Side-chain replacements in a nanobody designed against FlgN

The starting design was a 115-residue nanobody (VHH), modelled with its three CDRs against a largely helical surface of the bacterial flagellar protein FlgN. All structures and binding effects described here were computed rather than measured, and may be mistaken.

Target sequence: MTAQNLPSFELEALHTLLEQEFEFLKKQDFKSFEELQHKKQDLLNLLVDEIGGKDPEITPEAIQELIKENQELSNRLIECQNLQKRNESLINQKLNTIQEALSSLGFQDMMKNKDTYEHLNKKSK

Starting nanobody: QVQLVESGGGLVQAGGSLRLSCAASGFDRRRRAIAWYRQAPGKEREWVAAINYVIDYKKYADSVKGRFTISRDNAKNTVYLQMNSLKPEDTAVYYCYVRSSRDYWGQGTQVTVSA

Predicted complex (target, then binder):
């Protein structure tokens, strides 16, 4: 591995983080899950910086083209996207379970829990 | 801006161990990774190990897997390379490398493994 392969290394780290996230969700360890979200954002920022280099004019579209030109990076990104979708599905499942329990008890204030998790879902990528 | 100082090199018998340290000073907000490279006499510099700054994700060259361990202590801003079961082929100058806003290299530390 050379210094030029650092974008692939960062994607491997992201893959590892997403598997850790899944384990925390399965265990219902939401404190660790929440702490991991800051690290996920940090890794995403580093990945963008690694792929774009020092080009201050680099655009999201140019970064996407650079990834598409490298089959290994593309495959690793697709794997990470699939893991993210899996984890989002599990989050949504747990939210629906909570809402169904509240409805069974006669409580109709479902907005509070929904707003919290919708913000998390919108930041995922 | 970032300054790297390696230490811990020396002379050791084959089968022995050494622990290298890389102390970083200065600031660069876009640190991406820390790695160890080595350069044997008459050879090109080669990558040895890397560690991610954000999570404890590590990767090693095939020639050192199972013998070398990279680790970091963020509070001390220091990265370590534990080298066990050393072989004469591990003889080289070892360099710490940080990729940030630019590439930063340390001065190197000599490791010599005698047969």

Numbering is sequential along each chain and follows no antibody scheme. In CDR2, Val54 and Ile55 lay against the target helices, while Ala50, Asn52, Tyr57 and Lys59 gathered around FlgN Phe9. Arg30 and Arg32 of CDR1 formed salt bridges with FlgN Asp49 and Glu50, respectively, and CDR3 and the framework met the target's N-terminal segment. Each round was compared with the baseline, the best design up to that point.

Round 1 combined V54N, K59Y, R99Q and S101T, and was strongly disfavored by the calculation. No reliable pose emerged. Putting a polar amide beside FlgN Leu43 and removing the salt bridge from binder Lys59 to FlgN Glu12 were both plausible costs.

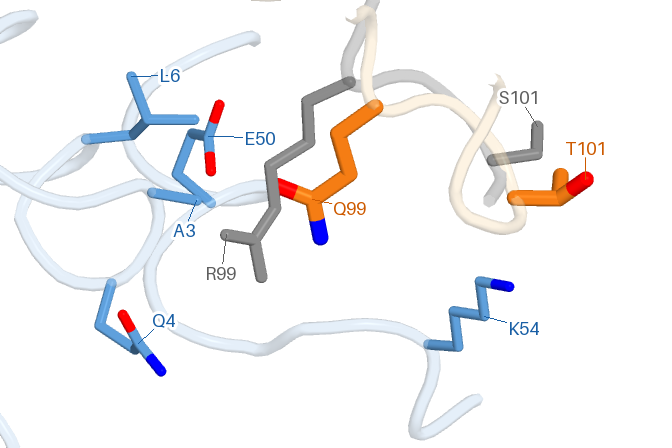
R99Q and S101T overlaid on the earlier pose near FlgN Leu6 and Lys54, with old side chains gray, new ones orange and target residues blue. Here and below, any dashes link polar atoms that lie close in one sampled model; a bond that most other predictions lack is treated as absent in the text.

In round 2, N52Y alone was predicted to impair binding severely. Binder Asn52 had rested on FlgN Phe9 and hydrogen-bonded to Glu10. The variant could not be placed with confidence, suggesting that this polar site had no room for a ring.

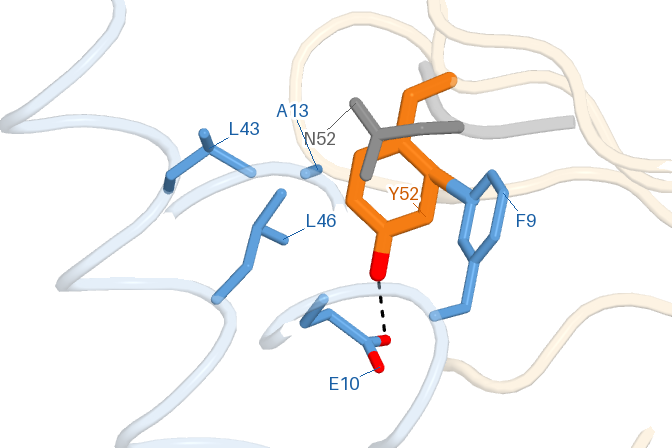
N52Y beside FlgN Phe9, Glu10 and Ala13.

Round 3 introduced R32N, I55G, Y57Q and Y97F, which the calculation heavily disfavored, leaving the pose uncertain. Binder Ile55 had covered FlgN Ala13, Thr16, Leu17 and Lys39, a patch glycine could not fill. Losing the binder's Tyr57 ring and Arg32 charge may also have mattered.

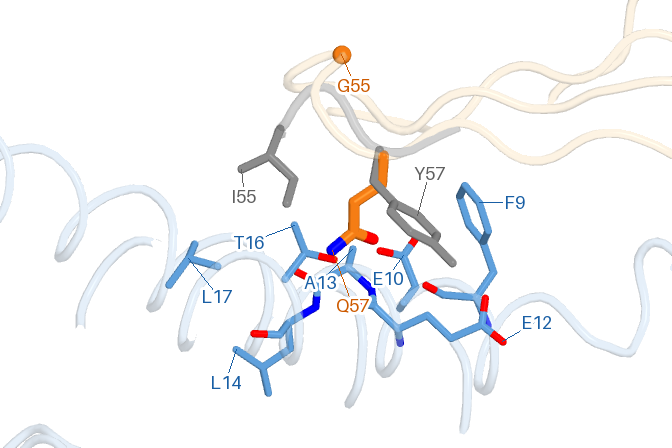
Y57Q and I55G overlaid on the earlier pose near FlgN Phe9, Glu12, Ala13 and Leu17.

The round 4 replacements, R32K, I51Y, Y97S and S101L, left predicted binding about the same and were not kept. Binder position 32 lost its salt bridge to FlgN Glu50, position 97 its contact with FlgN Ala3, and Asn52 its hydrogen bond. New interactions, including a salt bridge from binder Arg99 to FlgN Glu10, may have compensated.

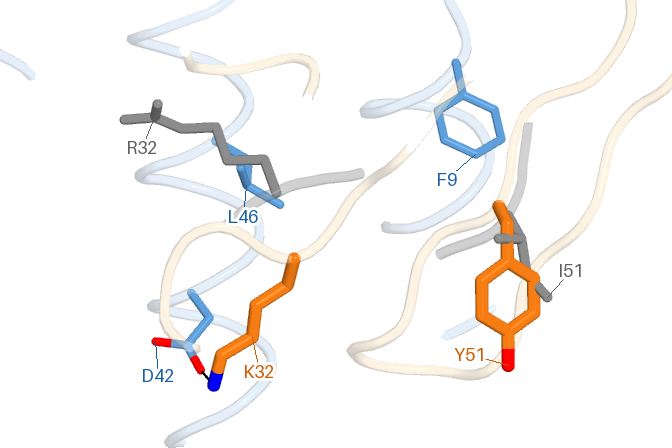
R32K and I51Y near FlgN Phe9 and Leu46, with the old binder overlaid on the new pose.

Round 5 tested Y57I, Y97P, S101T and R102Y, a set predicted to impair binding greatly. No dependable pose was found. Isoleucine could not reproduce the hydrogen bond from binder Tyr57 to FlgN Glu12, and proline may have distorted the strand entering CDR3.

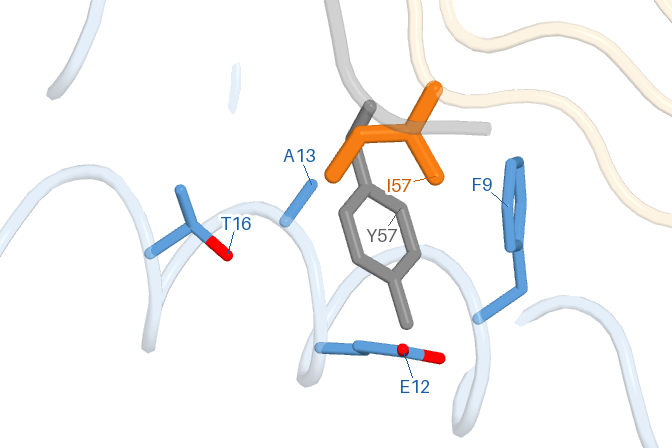
Y57I beside FlgN Phe9, Glu12, Ala13 and Thr16.

In round 6, R31K and A33S were strongly favored by the calculation and entered the baseline. Binder Ser33 kept alanine's contact with FlgN Phe9 and added a hydrogen bond to the adjacent Glu10, while binder Ser100 gained one to FlgN Asp49. Lys31, like the arginine it replaced, only grazed FlgN Leu46. A small hydroxyl reaching a carboxylate was the likelier explanation, although neither replacement was tested alone.

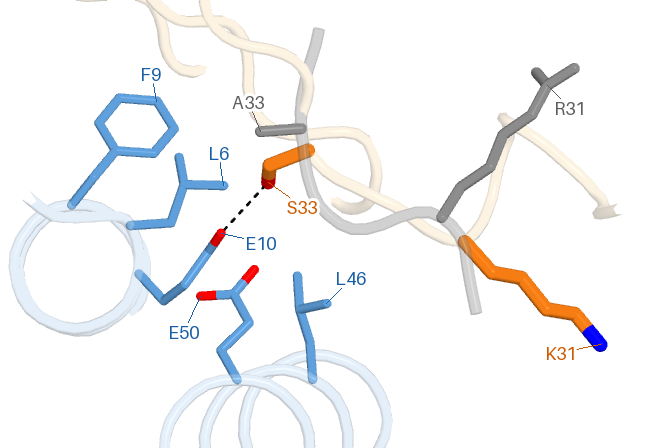
A33S and R31K near FlgN Phe9, Glu10 and Leu46.

Round 7 paired Y57D with S100R and was predicted to impair binding. Binder Asp57 gave up tyrosine's packing and hydrogen bond, and its negative charge probably suited the neighborhood of FlgN Glu12 poorly. Binder position 100 also lost its hydrogen bond to FlgN Asp49.

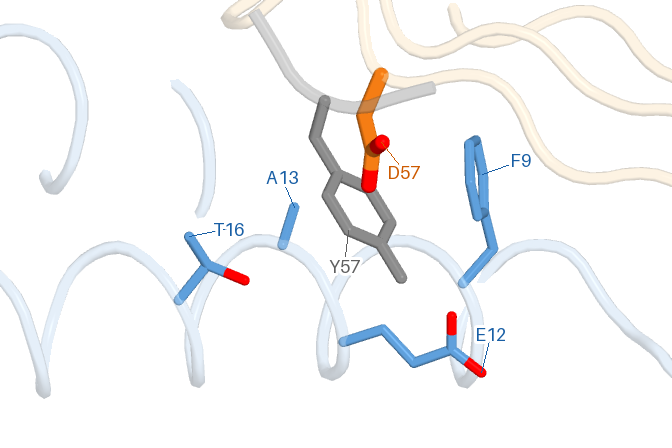
Y57D beside FlgN Phe9, Glu12 and Ala13.

V54I, the sole replacement in round 8, was predicted to improve binding and was carried forward. Isoleucine retained valine's contacts with FlgN Lys39, Asp42 and Leu43 and also reached Leu46, against which binder Arg32 now settled too. The extra carbon apparently filled spare room along a hydrophobic stretch of helix.

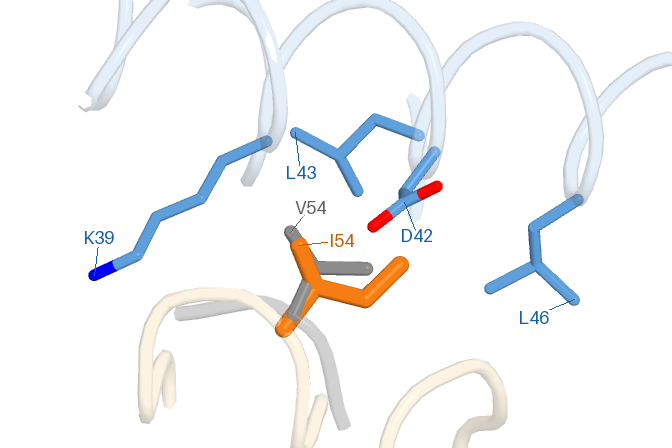
V54I against FlgN Lys39, Asp42, Leu43 and Leu46.

Round 9 brought R32Y, S33E, I55L and R99E, and was sharply disfavored by the calculation. The nanobody adopted a different pose, with its Leu55 against FlgN Leu44, Cys80 and Gln84. The baseline's bonds from Arg32 to FlgN Asp49 and from Ser33 to FlgN Glu10 disappeared. Removing two arginines while adding two glutamates probably made the binder a poor match for the acidic original site.

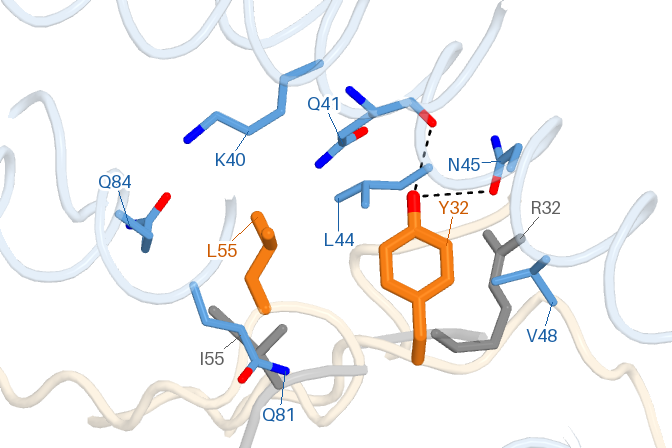
I55L and R32Y near FlgN Leu44, Asn45, Val48 and Gln84, with the old binder overlaid on the new pose.

In round 10, K31H, A35R, I54W and K58F were predicted to impair binding severely, and gave no trustworthy pose. In the baseline, binder Lys31 had come to form a salt bridge with FlgN Asp42, which histidine was unlikely to sustain. Tryptophan at 54 and arginine at 35 may also have been too large.

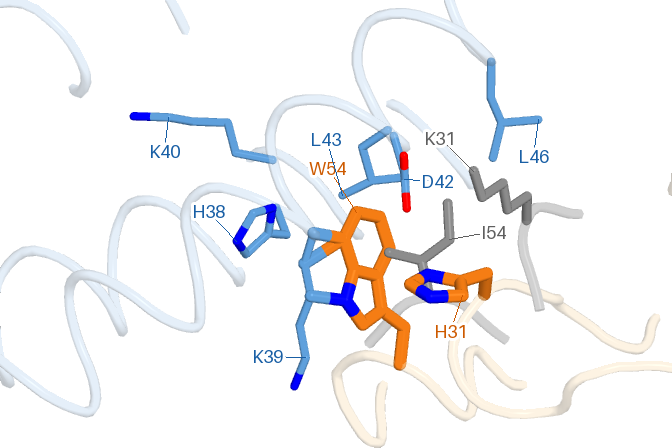
I54W and K31H near FlgN Lys39, Asp42, Leu43 and Leu46.

Round 11, with R99F and S101N, made little difference to predicted binding, so the baseline stood. Binder Arg99 had contacted FlgN Ala3 and Glu50, hydrogen-bonding to the latter's backbone, whereas phenylalanine lay across FlgN Asp49, Glu50 and Gly53. Binder Asn101 remained peripheral, and Lys31 lost its salt bridge. The new packing may have offset the polar losses.

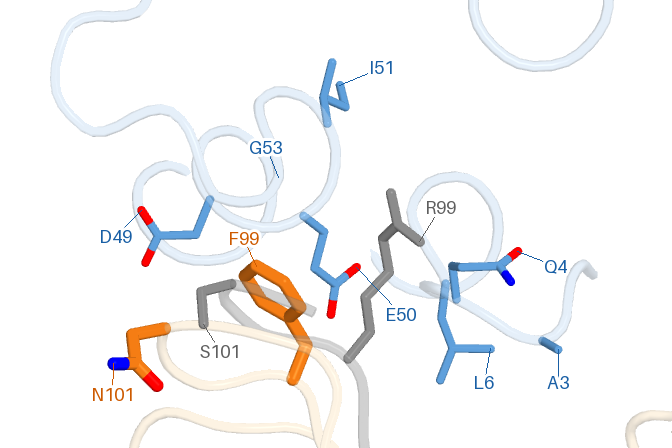
R99F and S101N near FlgN Asp49, Glu50 and Gly53.

R29I, R32Y, R99Y and S101R followed in round 12 and were strongly disfavored by the calculation. Binder Tyr32 made no lasting contact where arginine had engaged FlgN Leu46 and Asp49, and Tyr99 met FlgN Leu6 instead of Glu50. With the binder's Lys31 salt bridge also gone, CDR1 seemed to have lost much of its hold.

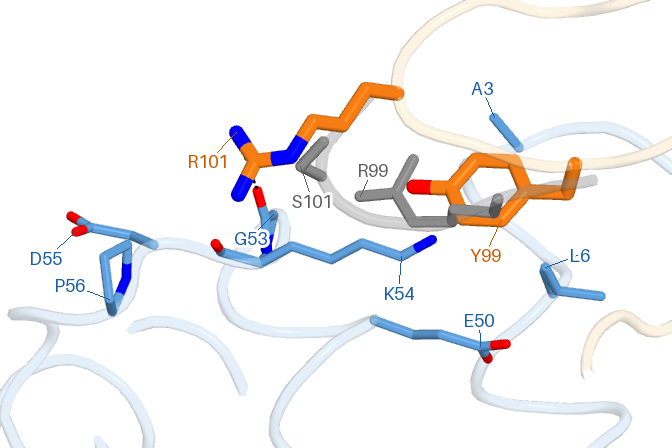
R99Y and S101R near FlgN Leu6, Glu50, Gly53 and Lys54.

Round 13 tested Y97I alone, which was predicted to impair binding. The tyrosine had rested on FlgN Leu6, but isoleucine made no stable contact, and binder Arg99 lost its interactions with FlgN Glu50. The ring may therefore have both reached the target and helped position CDR3.

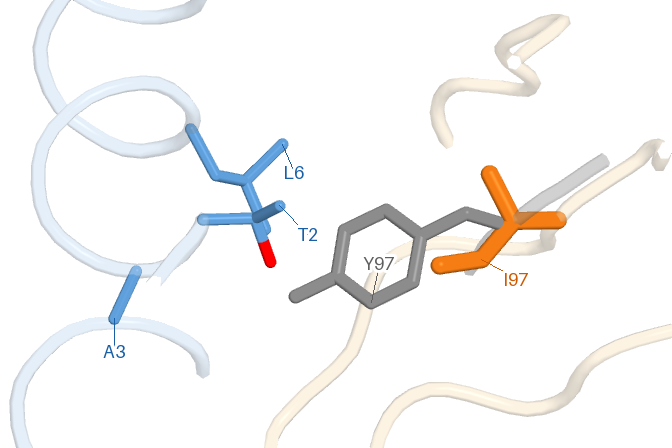
Y97I near FlgN Thr2, Ala3 and Leu6.

Round 14 combined K31F, K58F, K59Y and R99H, and the calculation disfavored it by a wide margin. The pose shifted, and the salt bridges from binder positions 31, 32 and 59 to FlgN Asp42, Asp49 and Glu12 were lost. New framework packing on FlgN Phe9 and a hydrogen bond from binder Tyr59 to the backbone of FlgN Ala13 apparently could not make up for them.

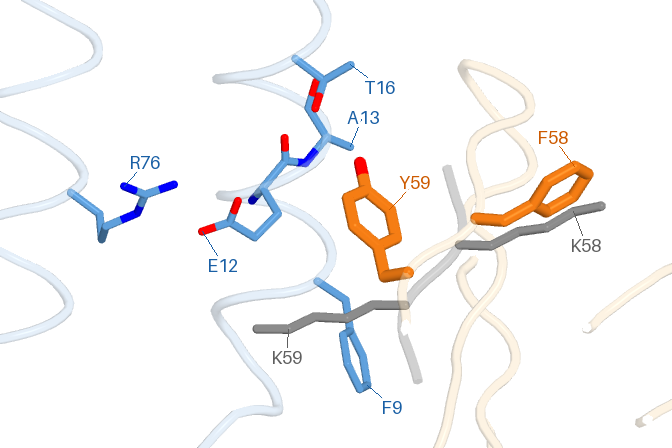
K59Y and K58F near FlgN Phe9, Glu12, Ala13 and Arg76.

In round 15, R30S, R99F, S101N and R102G were predicted to improve binding, and the variant became the baseline. Binder Phe99 again covered FlgN Asp49, Glu50 and Gly53, but this time the binder's Lys31 salt bridge survived. Comparison with round 11 pointed to R30S, R102G or both, at least in this combination. Neither position held a steady target contact before or after, so direct contacts did not explain their effect.

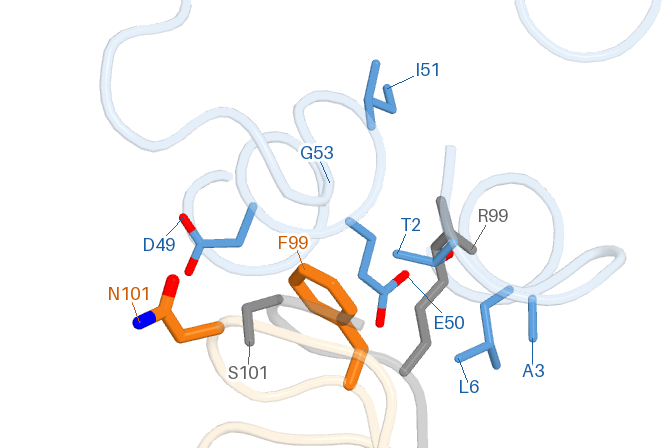
R99F and S101N near FlgN Ala3, Asp49, Glu50 and Gly53.

D103F, in round 16, was essentially neutral in the calculation and was not adopted. Both side chains merely brushed the target's loops. Binder Tyr37 and Arg45 gained contacts with FlgN Ala3 and Met1, respectively, without evident benefit.

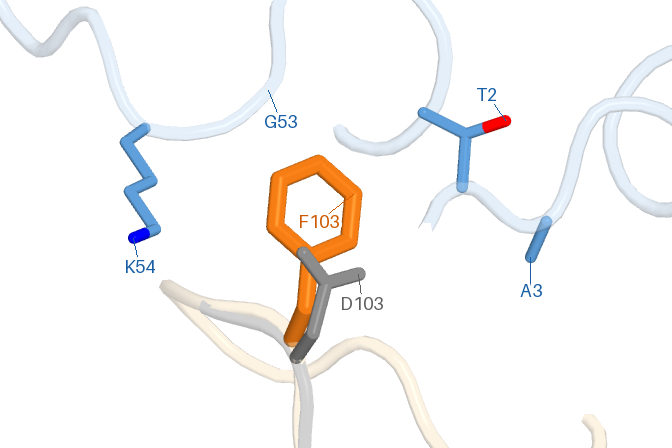
D103F near FlgN Thr2, Ala3, Gly53 and Lys54.

Round 17 introduced I54R, I55W, Y57S and Y97F, which were predicted to impair binding greatly. No convincing pose remained. Charge at binder position 54, bulk at 55 and loss of the ring at 57 could each have disrupted the fit of CDR2 against the helices.

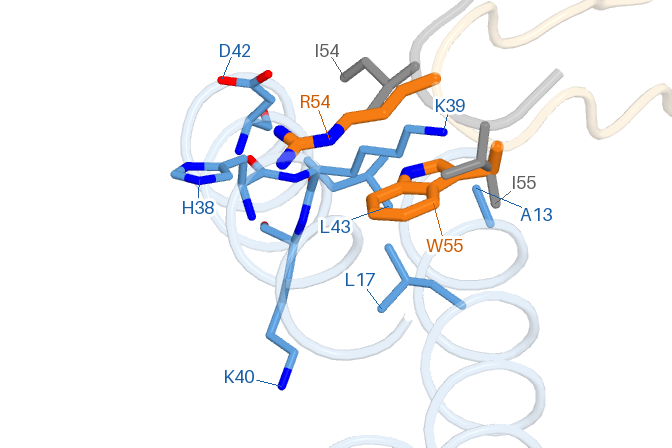
I55W and I54R overlaid on the earlier pose near FlgN Ala13, Leu17, Lys39 and Leu43.

The best design overall came from round 15 and carried R30S, R31K, A33S, V54I, R99F, S101N and R102G. The calculation strongly favored it over the starting design and modelled its interface with confidence.

Final nanobody: QVQLVESGGGLVQAGGSLRLSCAASGFDRSKRSIAWYRQAPGKEREWVAAINYIIDYKKYADSVKGRFTISRDNAKNTVYLQMNSLKPEDTAVYYCYVFSNGDYWGQGTQVTVSA

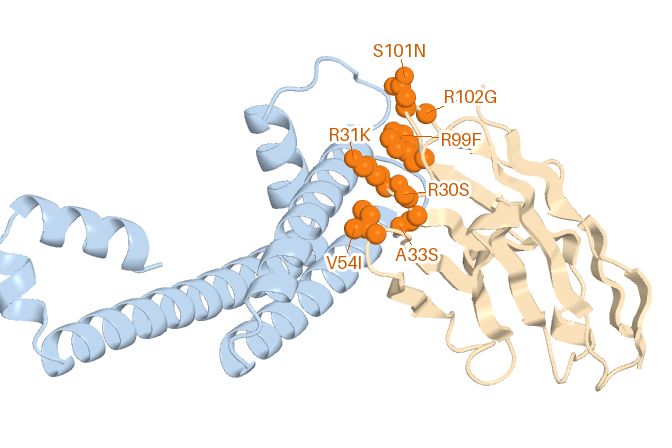
The final complex, with FlgN pale blue, the nanobody pale orange and side chains that differ from the start as orange spheres.

Taken together, the predictions favored a closely fitted hydrophobic center bordered by partners for the target's acidic side chains. On the binder, this meant small hydrogen-bonding residues, Ser33 and Asn52, beside FlgN Phe9 and Glu10, medium-sized aliphatic residues at 54 and 55 against the helices, and tyrosines at 57 and 97. Binder Lys31, Arg32 and Lys59 paired with FlgN Asp42, Asp49 and Glu12, while binder position 99 accepted arginine or phenylalanine. Single replacements argued against a large ring at 52 and against exchanging the ring at 97 for isoleucine. Combined replacements suggested, less directly, avoiding glycine, charge or tryptophan in the 54–55 pair, acidic residues facing the target's carboxylates, and the loss of several salt bridges at once.